A lone tryptophan sits on one helix of the target, with tyrosine, lysine, methionine and arginine side chains following close behind. The target is an HPF/RaiA family ribosome-associated protein from Oxalobacteraceae, possibly just one domain of it, and the binder is a helical minibinder of 94 residues.

Target sequence: MQFDIRSESFELTTALHRYARRRLDFALSRFLPNLDNVCVRLIDENGPRGGIDKRCQVRLRLQGISEVIINTVATDLYVAIDRAADRAGNTVARRWARYKQSMRARMLPPHRSIEYVLAQ

Starting binder: NEEEEEEKEERILAGLRRAVRRTKREIAEEKAKLANGEESEEEVINEIKDLLFDLLFTIALVMQNRLNPESENYRIAFKMMMKTFDALDELLEQ

This is the structural model for those sequences.
Amino acid sequence: MQFDIRSESFELTTALHRYARRRLDFALSRFLPNLDNVCVRLIDENGPRGGIDKRCQVRLRLQGISEVIINTVATDLYVAIDRAADRAGNTVARRWARYKQSMRARMLPPHRSIEYVLAQ
Amino acid sequence: NEEEEEEKEERILAGLRRAVRRTKREIAEEKAKLANGEESEEEVINEIKDLLFDLLFTIALVMQNRLNPESENYRIAFKMMMKTFDALDELLEQ
Repeated sequence: MQFDIRSESFELTTALHRYARRRLDFALSRFLPNLDNVCVRLIDENGPRGGIDKRCQVRLRLQGISEVIINTVATDLYVAIDRAADRAGNTVARRWARYKQSMRARMLPPHRSIEYVLAQ
Repeated sequence: NEEEEEEKEERILAGLRRAVRRTKREIAEEKAKLANGEESEEEVINEIKDLLFDLLFTIALVMQNRLNPESENYRIAFKMMMKTFDALDELLEQ
């Protein structure tokens, strides 16, 4: 399982679990082959009392890059998940682009460079 | 254990297959822009090169860091990488 989704202090419904998984999969899909398990914690800090304290925490690691931790809060867990997915996707995309750029001079085209030299 | 590691590798390979399908769709969309006159041939070729480079990088990192070199999954990923490299090589010769 690529997504490890858990709740704190409330029962995680099938609908909420499915929404979080699908939303994060959409945001992270191009990076998933190179991501470790994506850990998601859903927290309802006030419970039945309500408030602006539904929290979504996303933790992930992209190969060769330090851990990414995203925290969002909203009055609604679905909104908190949406915000977390957007931020995670954007953060991972930026770090992926930097990592790819740093490796490009060494890798692109690494196989072709070696064969080209040897063919000379 | 060995069964869990093989299941992880199969999940990773499924992700690579999704990446390949995504890249094929994106290339088709770029070709449609050329056919519709929305972009020049040079713009389309450059975008397709970028898409293939990104896919190649994705596959190479998976092979390097996440697959057992002796596994069937590694050999399958290697074939994906070589097909991607060949497609890019043909485009660069233009």

Nothing here is measured in a lab: every structure and outcome is a computed prediction. Each round makes one or two replacements in the baseline, the best design so far.

## Round 1: F57L+T58S

Q: F57 and T58 lie on the binder's second helix, with no known contacts because the starting design cannot be placed reliably. Would it bind better or worse after F57L+T58S?

A: Better, by prediction, and this becomes the baseline. L57 packs against the target's W96, Y99 and K100. S58 touches W96 and hydrogen-bonds to the target's N34, including through the backbone. Smaller side chains may let the helix settle closer, though neither replacement can be credited alone.

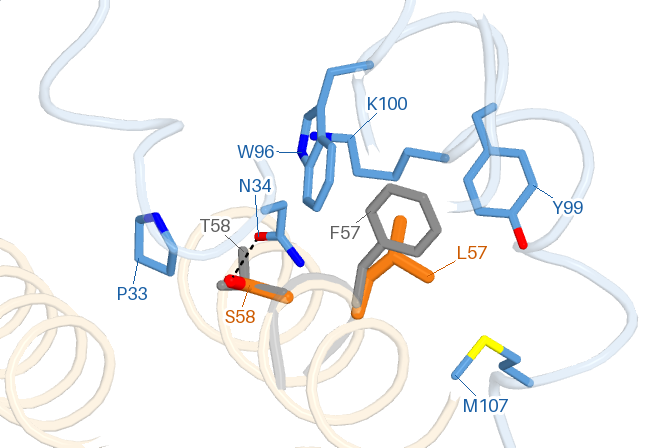
F57L+T58S near the target's N34, W96, Y99 and K100, with the old binder overlaid on the new pose, old side chains gray, new ones orange and target residues blue. Only one of the repeated predictions is pictured each time, with dashes for its possible hydrogen bonds; the discussion ignores those that don't recur across predictions.

## Round 2: K49F+R66K

Q: On the same helix, K49 touches and hydrogen-bonds to the target's H111, while R66 hydrogen-bonds to the backbone of the target's P33 and L35 and rests on Q63. How does binding shift, if at all, with K49F+R66K?

A: It is not predicted to shift, so the baseline stays. K66 keeps arginine's contacts, and F49 meets the target's R104 and I114. The binder moves, gaining a hydrogen bond to Q63 but losing packing on Y99, L108 and R112, so the changes may cancel.

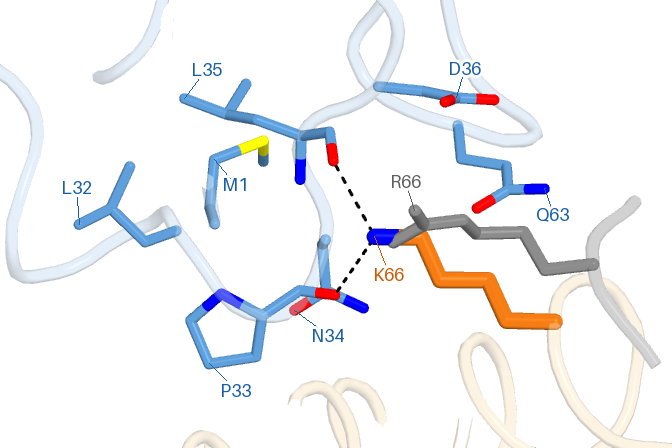
R66K beside the target's P33, L35 and Q63.

## Round 3: K49T+D54W

Q: Binder K49 contacts the target's H111. D54, also on helix two, hydrogen-bonds to the target's W96 and forms a salt bridge with K100. Would K49T+D54W be a gain or a loss?

A: A large predicted loss, with no reliable pose left. Tryptophan cannot supply aspartate's negative charge and needs much more room, a plausible cause, although K49T may contribute.

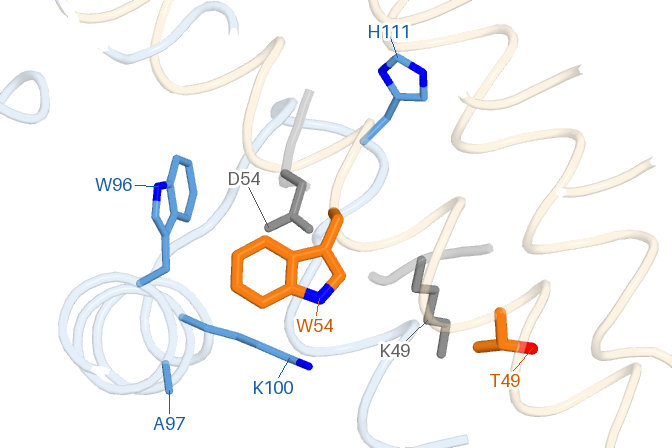
K49T+D54W with the target's W96, K100 and H111.

## Round 4: F53W+E90D

Q: F53, on the binder's second helix, lies against the target's K100, M103, R104, M107 and L108. E90, on the third, touches the target's R112 and Y116. Could F53W+E90D weaken the interaction?

A: Yes, it is expected to weaken it greatly, and the placement becomes uncertain. The larger ring may not fit among those side chains, but the shortened acid at 90 could also matter.

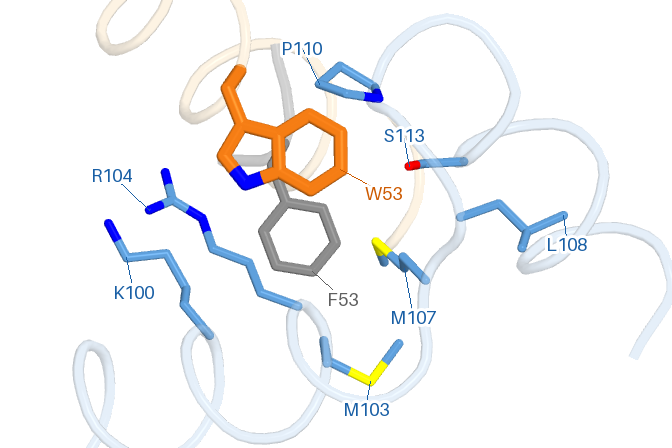
F53W among the target's K100, M103, R104, M107 and L108.

## Round 5: R66Y+E93D

Q: Binder R66 hydrogen-bonds to the target's backbone at P33 and L35, and E93, in the binder's tail, forms a salt bridge with the target's R112. Is the R66Y+E93D variant a weaker or stronger partner?

A: Much weaker, the prediction suggests, with no dependable pose. Tyrosine probably cannot reach backbone carbonyls as a long, flexible, positive side chain does. The shorter D93 may share the blame.

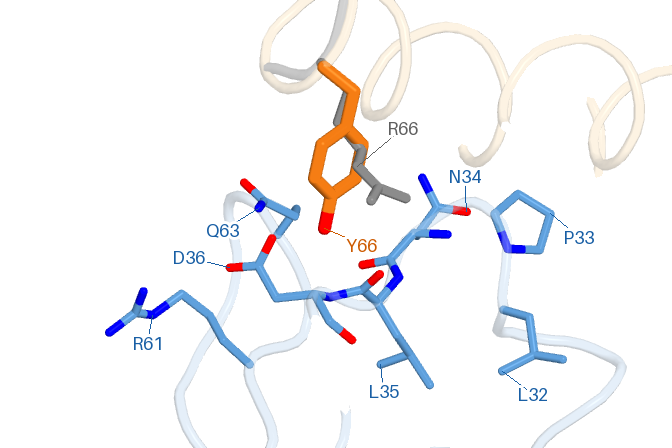
R66Y overlaid on the earlier pose, near the target's P33, L35 and Q63.

## Round 6: N65Y+Q94N

Q: N65, on the binder's second helix, touches the target's Q63, and the terminal Q94 touches the target's R112 and S113. Does N65Y+Q94N rate as positive, negative or null for affinity?

A: Positive, as modelled, and both replacements enter the baseline. Y65 covers the target's G64 as well as Q63, while N94 only grazes V117. A flat ring may suit the backbone that glycine leaves exposed, though this round cannot separate the two changes.

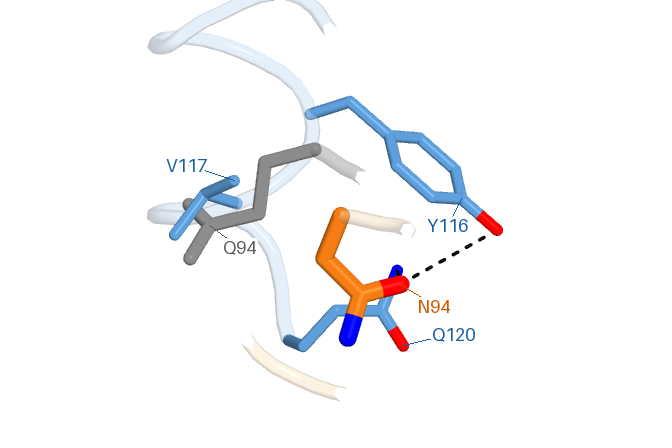
Q94N near the target's Y116, V117 and Q120, with the old binder overlaid on the new pose.

## Round 7: F53W+L61R

Q: Binder F53 now rests on the target's K100, R104, M107 and L108. Two turns along, L61 packs against the target's I65, W96 and Y99. Would binding be better or worse after F53W+L61R?

A: Far worse, in the prediction, and no trustworthy pose remains. Arginine would put a charge into a hydrophobic patch. F53W has also appeared in two heavy losses now, though never alone.

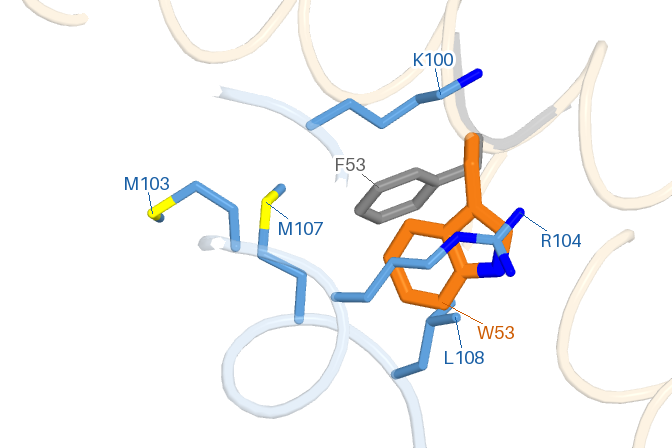
F53W overlaid on the earlier pose, near the target's K100, R104, M107 and L108.

## Round 8: E41H

Q: E41, early in the binder's second helix, has no consistent contact with the target. Which way does E41H move binding?

A: Neither way, by computation, and the baseline is unchanged. The binder adopts a different pose in which H41 brushes the target's R87, a contact that seems to add little.

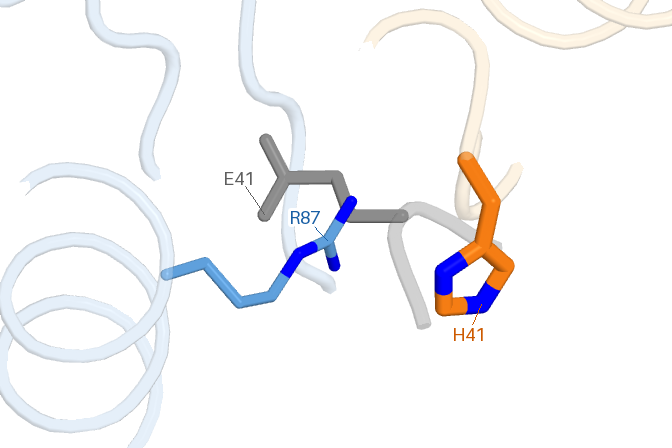
E41H near the target's R87, with the old binder overlaid on the new pose.

## Round 9: I45V

Q: I45, one turn further along the binder, also makes no lasting contact. Would I45V be a gain or a loss?

A: Neither is predicted, and I45 stays. Valine finds no steady partner either, so trimming one carbon probably leaves the interface undisturbed.

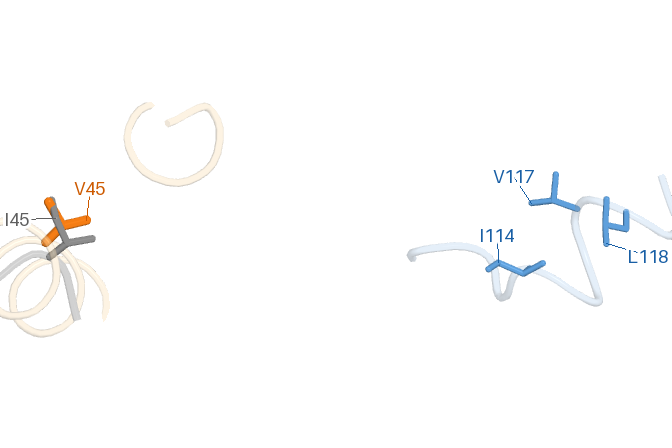
I45V with the target's I114, V117 and L118.

## Round 10: Y65I+E93Q

Q: Binder Y65 lies over the target's Q63 and G64, while E93 no longer has a steady partner. Could Y65I+E93Q weaken the interaction?

A: Yes, severely, according to the prediction, which finds no convincing pose. Branched isoleucine may cover that loop poorly compared with a ring, although the lost charge at 93 cannot be ruled out.

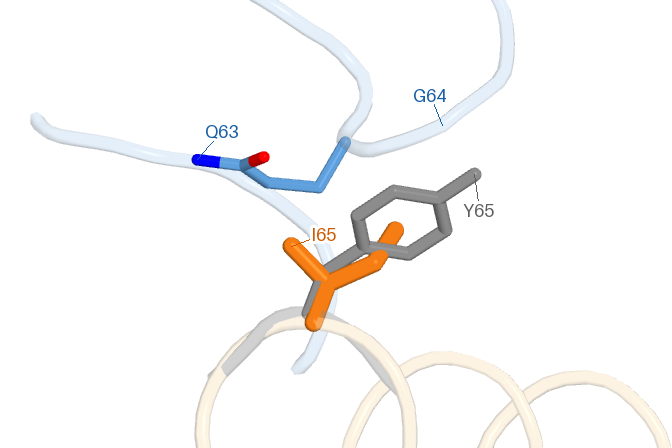
Y65I overlaid on the earlier pose, beside the target's Q63 and G64.

## Round 11: I45L+F53Y

Q: Binder I45 makes no steady contact, and F53 packs against the target's K100, R104, M107 and L108. Does I45L+F53Y make a weaker or stronger partner?

A: A far weaker one, as computed. The binder shifts: Y53 keeps three of those partners but loses L108, and binder F85 meets the target's P110. L45 still has no regular contact, so the added hydroxyl at 53 is the likelier, though unproven, cause.

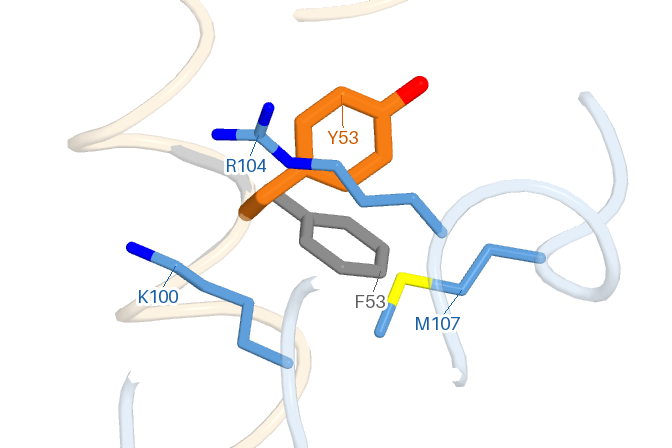
F53Y near the target's K100, R104 and M107, with the old binder overlaid on the new pose.

## Round 12: R22D+D54I

Q: R22, on the binder's first helix, touches the target's R30 despite their like charges. D54 bonds to the target's W96 and K100. Is R22D+D54I positive, negative or null for affinity?

A: Strongly negative, by prediction, with the pose left unresolved. An acid near R30 looks attractive, but isoleucine can make neither D54's hydrogen bond nor its salt bridge. Both variants lacking D54 fare badly, though each carries a second replacement.

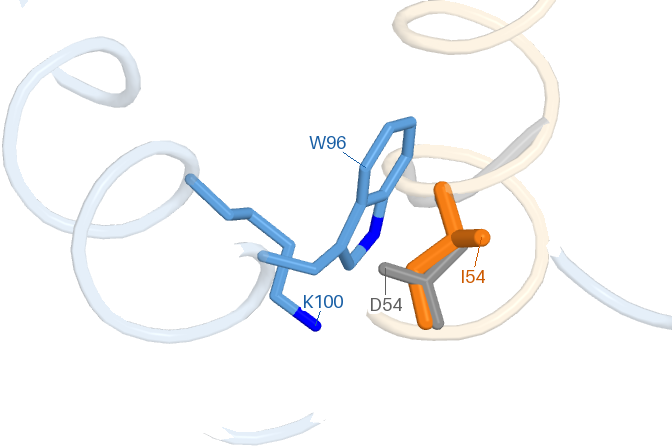
D54I overlaid on the earlier pose, beside the target's W96 and K100.

## Round 13: K49F

Q: In the present baseline, binder K49 has no stable contact with the target. Would binding be better or worse after K49F alone?

A: Better, in the model, and F49 joins the baseline. Its ring packs against the target's R104 and L108, apparently outweighing the loss of binder D50's salt bridge to R104 and L57's contact with Y99. The same replacement brings no gain in round 2, alongside R66K in an earlier baseline, so context seems to matter.

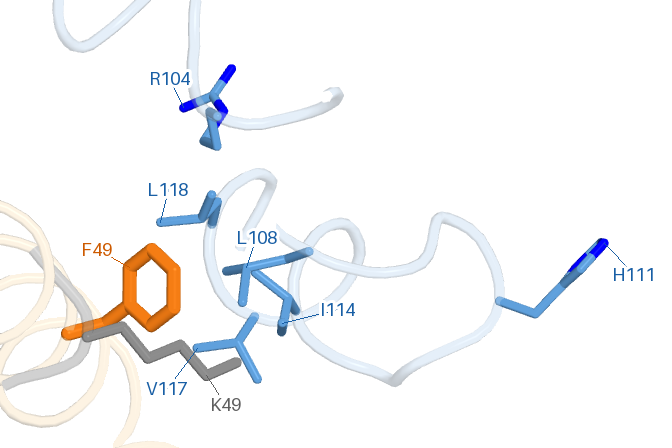
K49F near the target's R104 and L108.

## Round 14: R11E+F53H

Q: R11, on the binder's first helix, skims the target's M1 and Q2, while F53 sits against K100, M103, R104 and M107. How does binding shift with R11E+F53H?

A: Sharply downward, the prediction says, and the binder has no clear placement. Histidine is smaller and more polar than phenylalanine and probably suits this largely nonpolar surface poorly. The charge reversal at 11 may also count.

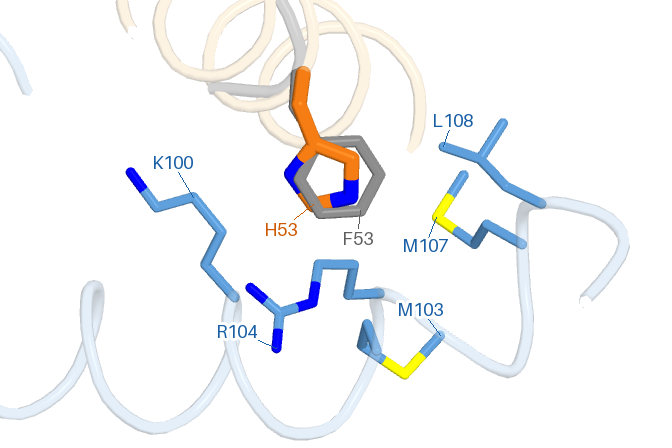
F53H overlaid on the earlier pose, near the target's K100, M103, R104 and M107.

## Round 15: R22H+E42R

Q: Binder R22 lies against the target's R30, and E42, on helix two, has no regular partner. Would R22H+E42R be a gain or a loss?

A: A heavy computed loss, leaving no credible pose. The contacts do not explain it well. Both attempts to remove the like-charge pair at R22 go badly, but neither tests that position alone.

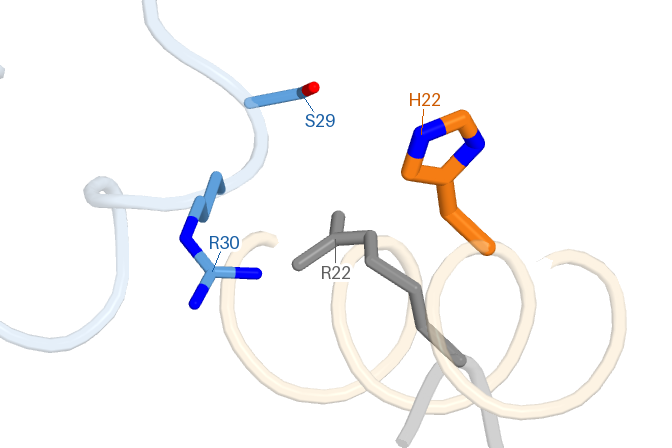
R22H overlaid on the earlier pose, near the target's S29 and R30.

## Round 16: Y65T

Q: The ring of binder Y65 rests on the target's Q63 and G64. Could Y65T weaken the interaction?

A: Yes, the expected drop is large, and the pose is no longer dependable. This single replacement shows that the model is sensitive to position 65. Threonine, like isoleucine in round 10, is short and branched, and probably cannot span the loop as tyrosine does.

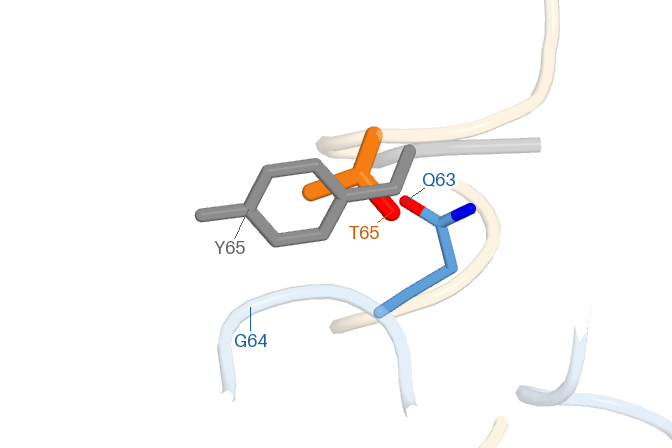
Y65T beside the target's Q63 and G64.

## Round 17: G15L

Q: G15, on the binder's first helix, makes only glancing contact with the target's P33. Is the G15L variant a weaker or stronger partner?

A: Stronger, by prediction, and it becomes the baseline. L15 packs against both L32 and P33 of the target, probably filling space that glycine leaves empty. Leucine also favors a helix more than glycine does, which may help.

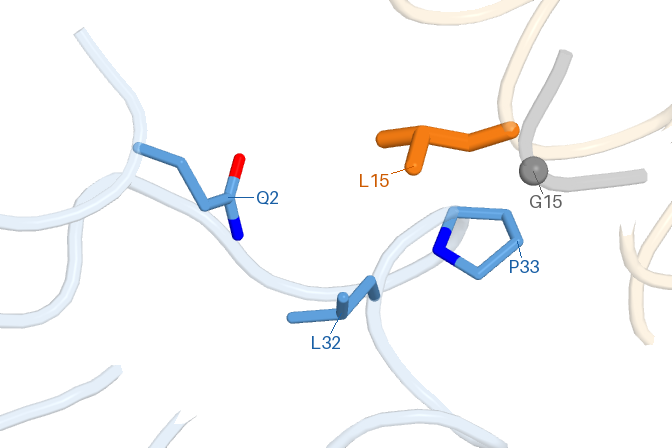
G15L with the target's Q2, L32 and P33.

## Round 18: R66K

Q: Binder R66 hydrogen-bonds to the target's backbone at P33 and L35 and touches Q63. Does R66K alone rate as positive, negative or null for affinity?

A: Null, as modelled, so R66 stays. Lysine keeps the same contacts, and binder L57 regains the target's Y99 without a clear benefit. Either long, positive side chain seems able to serve these backbone carbonyls.

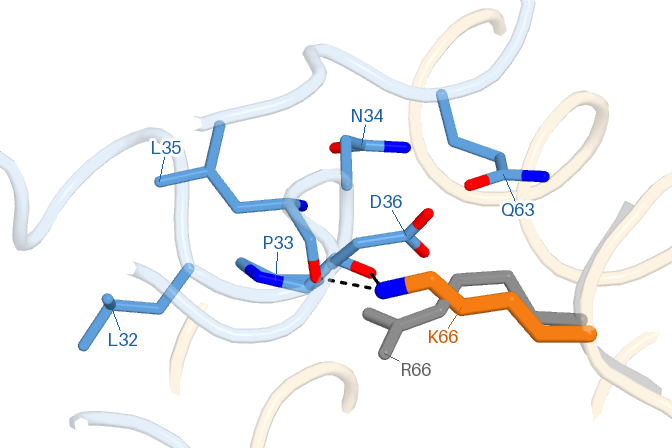
R66K beside the target's P33, L35 and Q63.

## What this target wants

The best design comes from round 17 and carries G15L+K49F+F57L+T58S+N65Y+Q94N. It is predicted to bind far better than the start, with a confidently modelled interface.

Final binder: NEEEEEEKEERILALLRRAVRRTKREIAEEKAKLANGEESEEEVINEIFDLLFDLLLSIALVMQYRLNPESENYRIAFKMMMKTFDALDELLEN

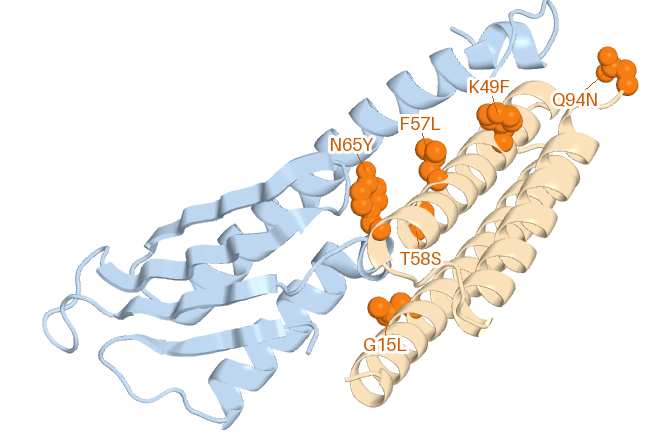
The whole final complex, with the target pale blue, the binder pale orange and side chains that differ from the start as orange spheres.

The predictions favor a hydrophobic stripe on the binder's second helix. F49 and F53 cover the target's stretch from K100 to L108, while L57 and L61 gather around W96. Polar side chains border the stripe: D50 and D54 pair with the target's K100, D54 also hydrogen-bonds to W96, and the small S58 bonds to N34.

Around the target's loops, the predictions favor tyrosine at binder position 65 over Q63 and G64, and arginine or lysine at 66 for the backbone of P33 and L35. They also favor leucine over glycine at 15, which joins binder L16 and V62 around the target's P33. Binder R22 and E26 meet the target's R30, the latter through a salt bridge.

The clearest thing to avoid is a short, branched side chain at 65. The predictions also disfavor variants with another ring at 53, a nonpolar residue at 54, arginine at 61, tyrosine at 66 or a replaced R22, though all of that evidence comes from paired replacements. Binder positions 41 and 45 accept the single changes tried, with no predicted gain.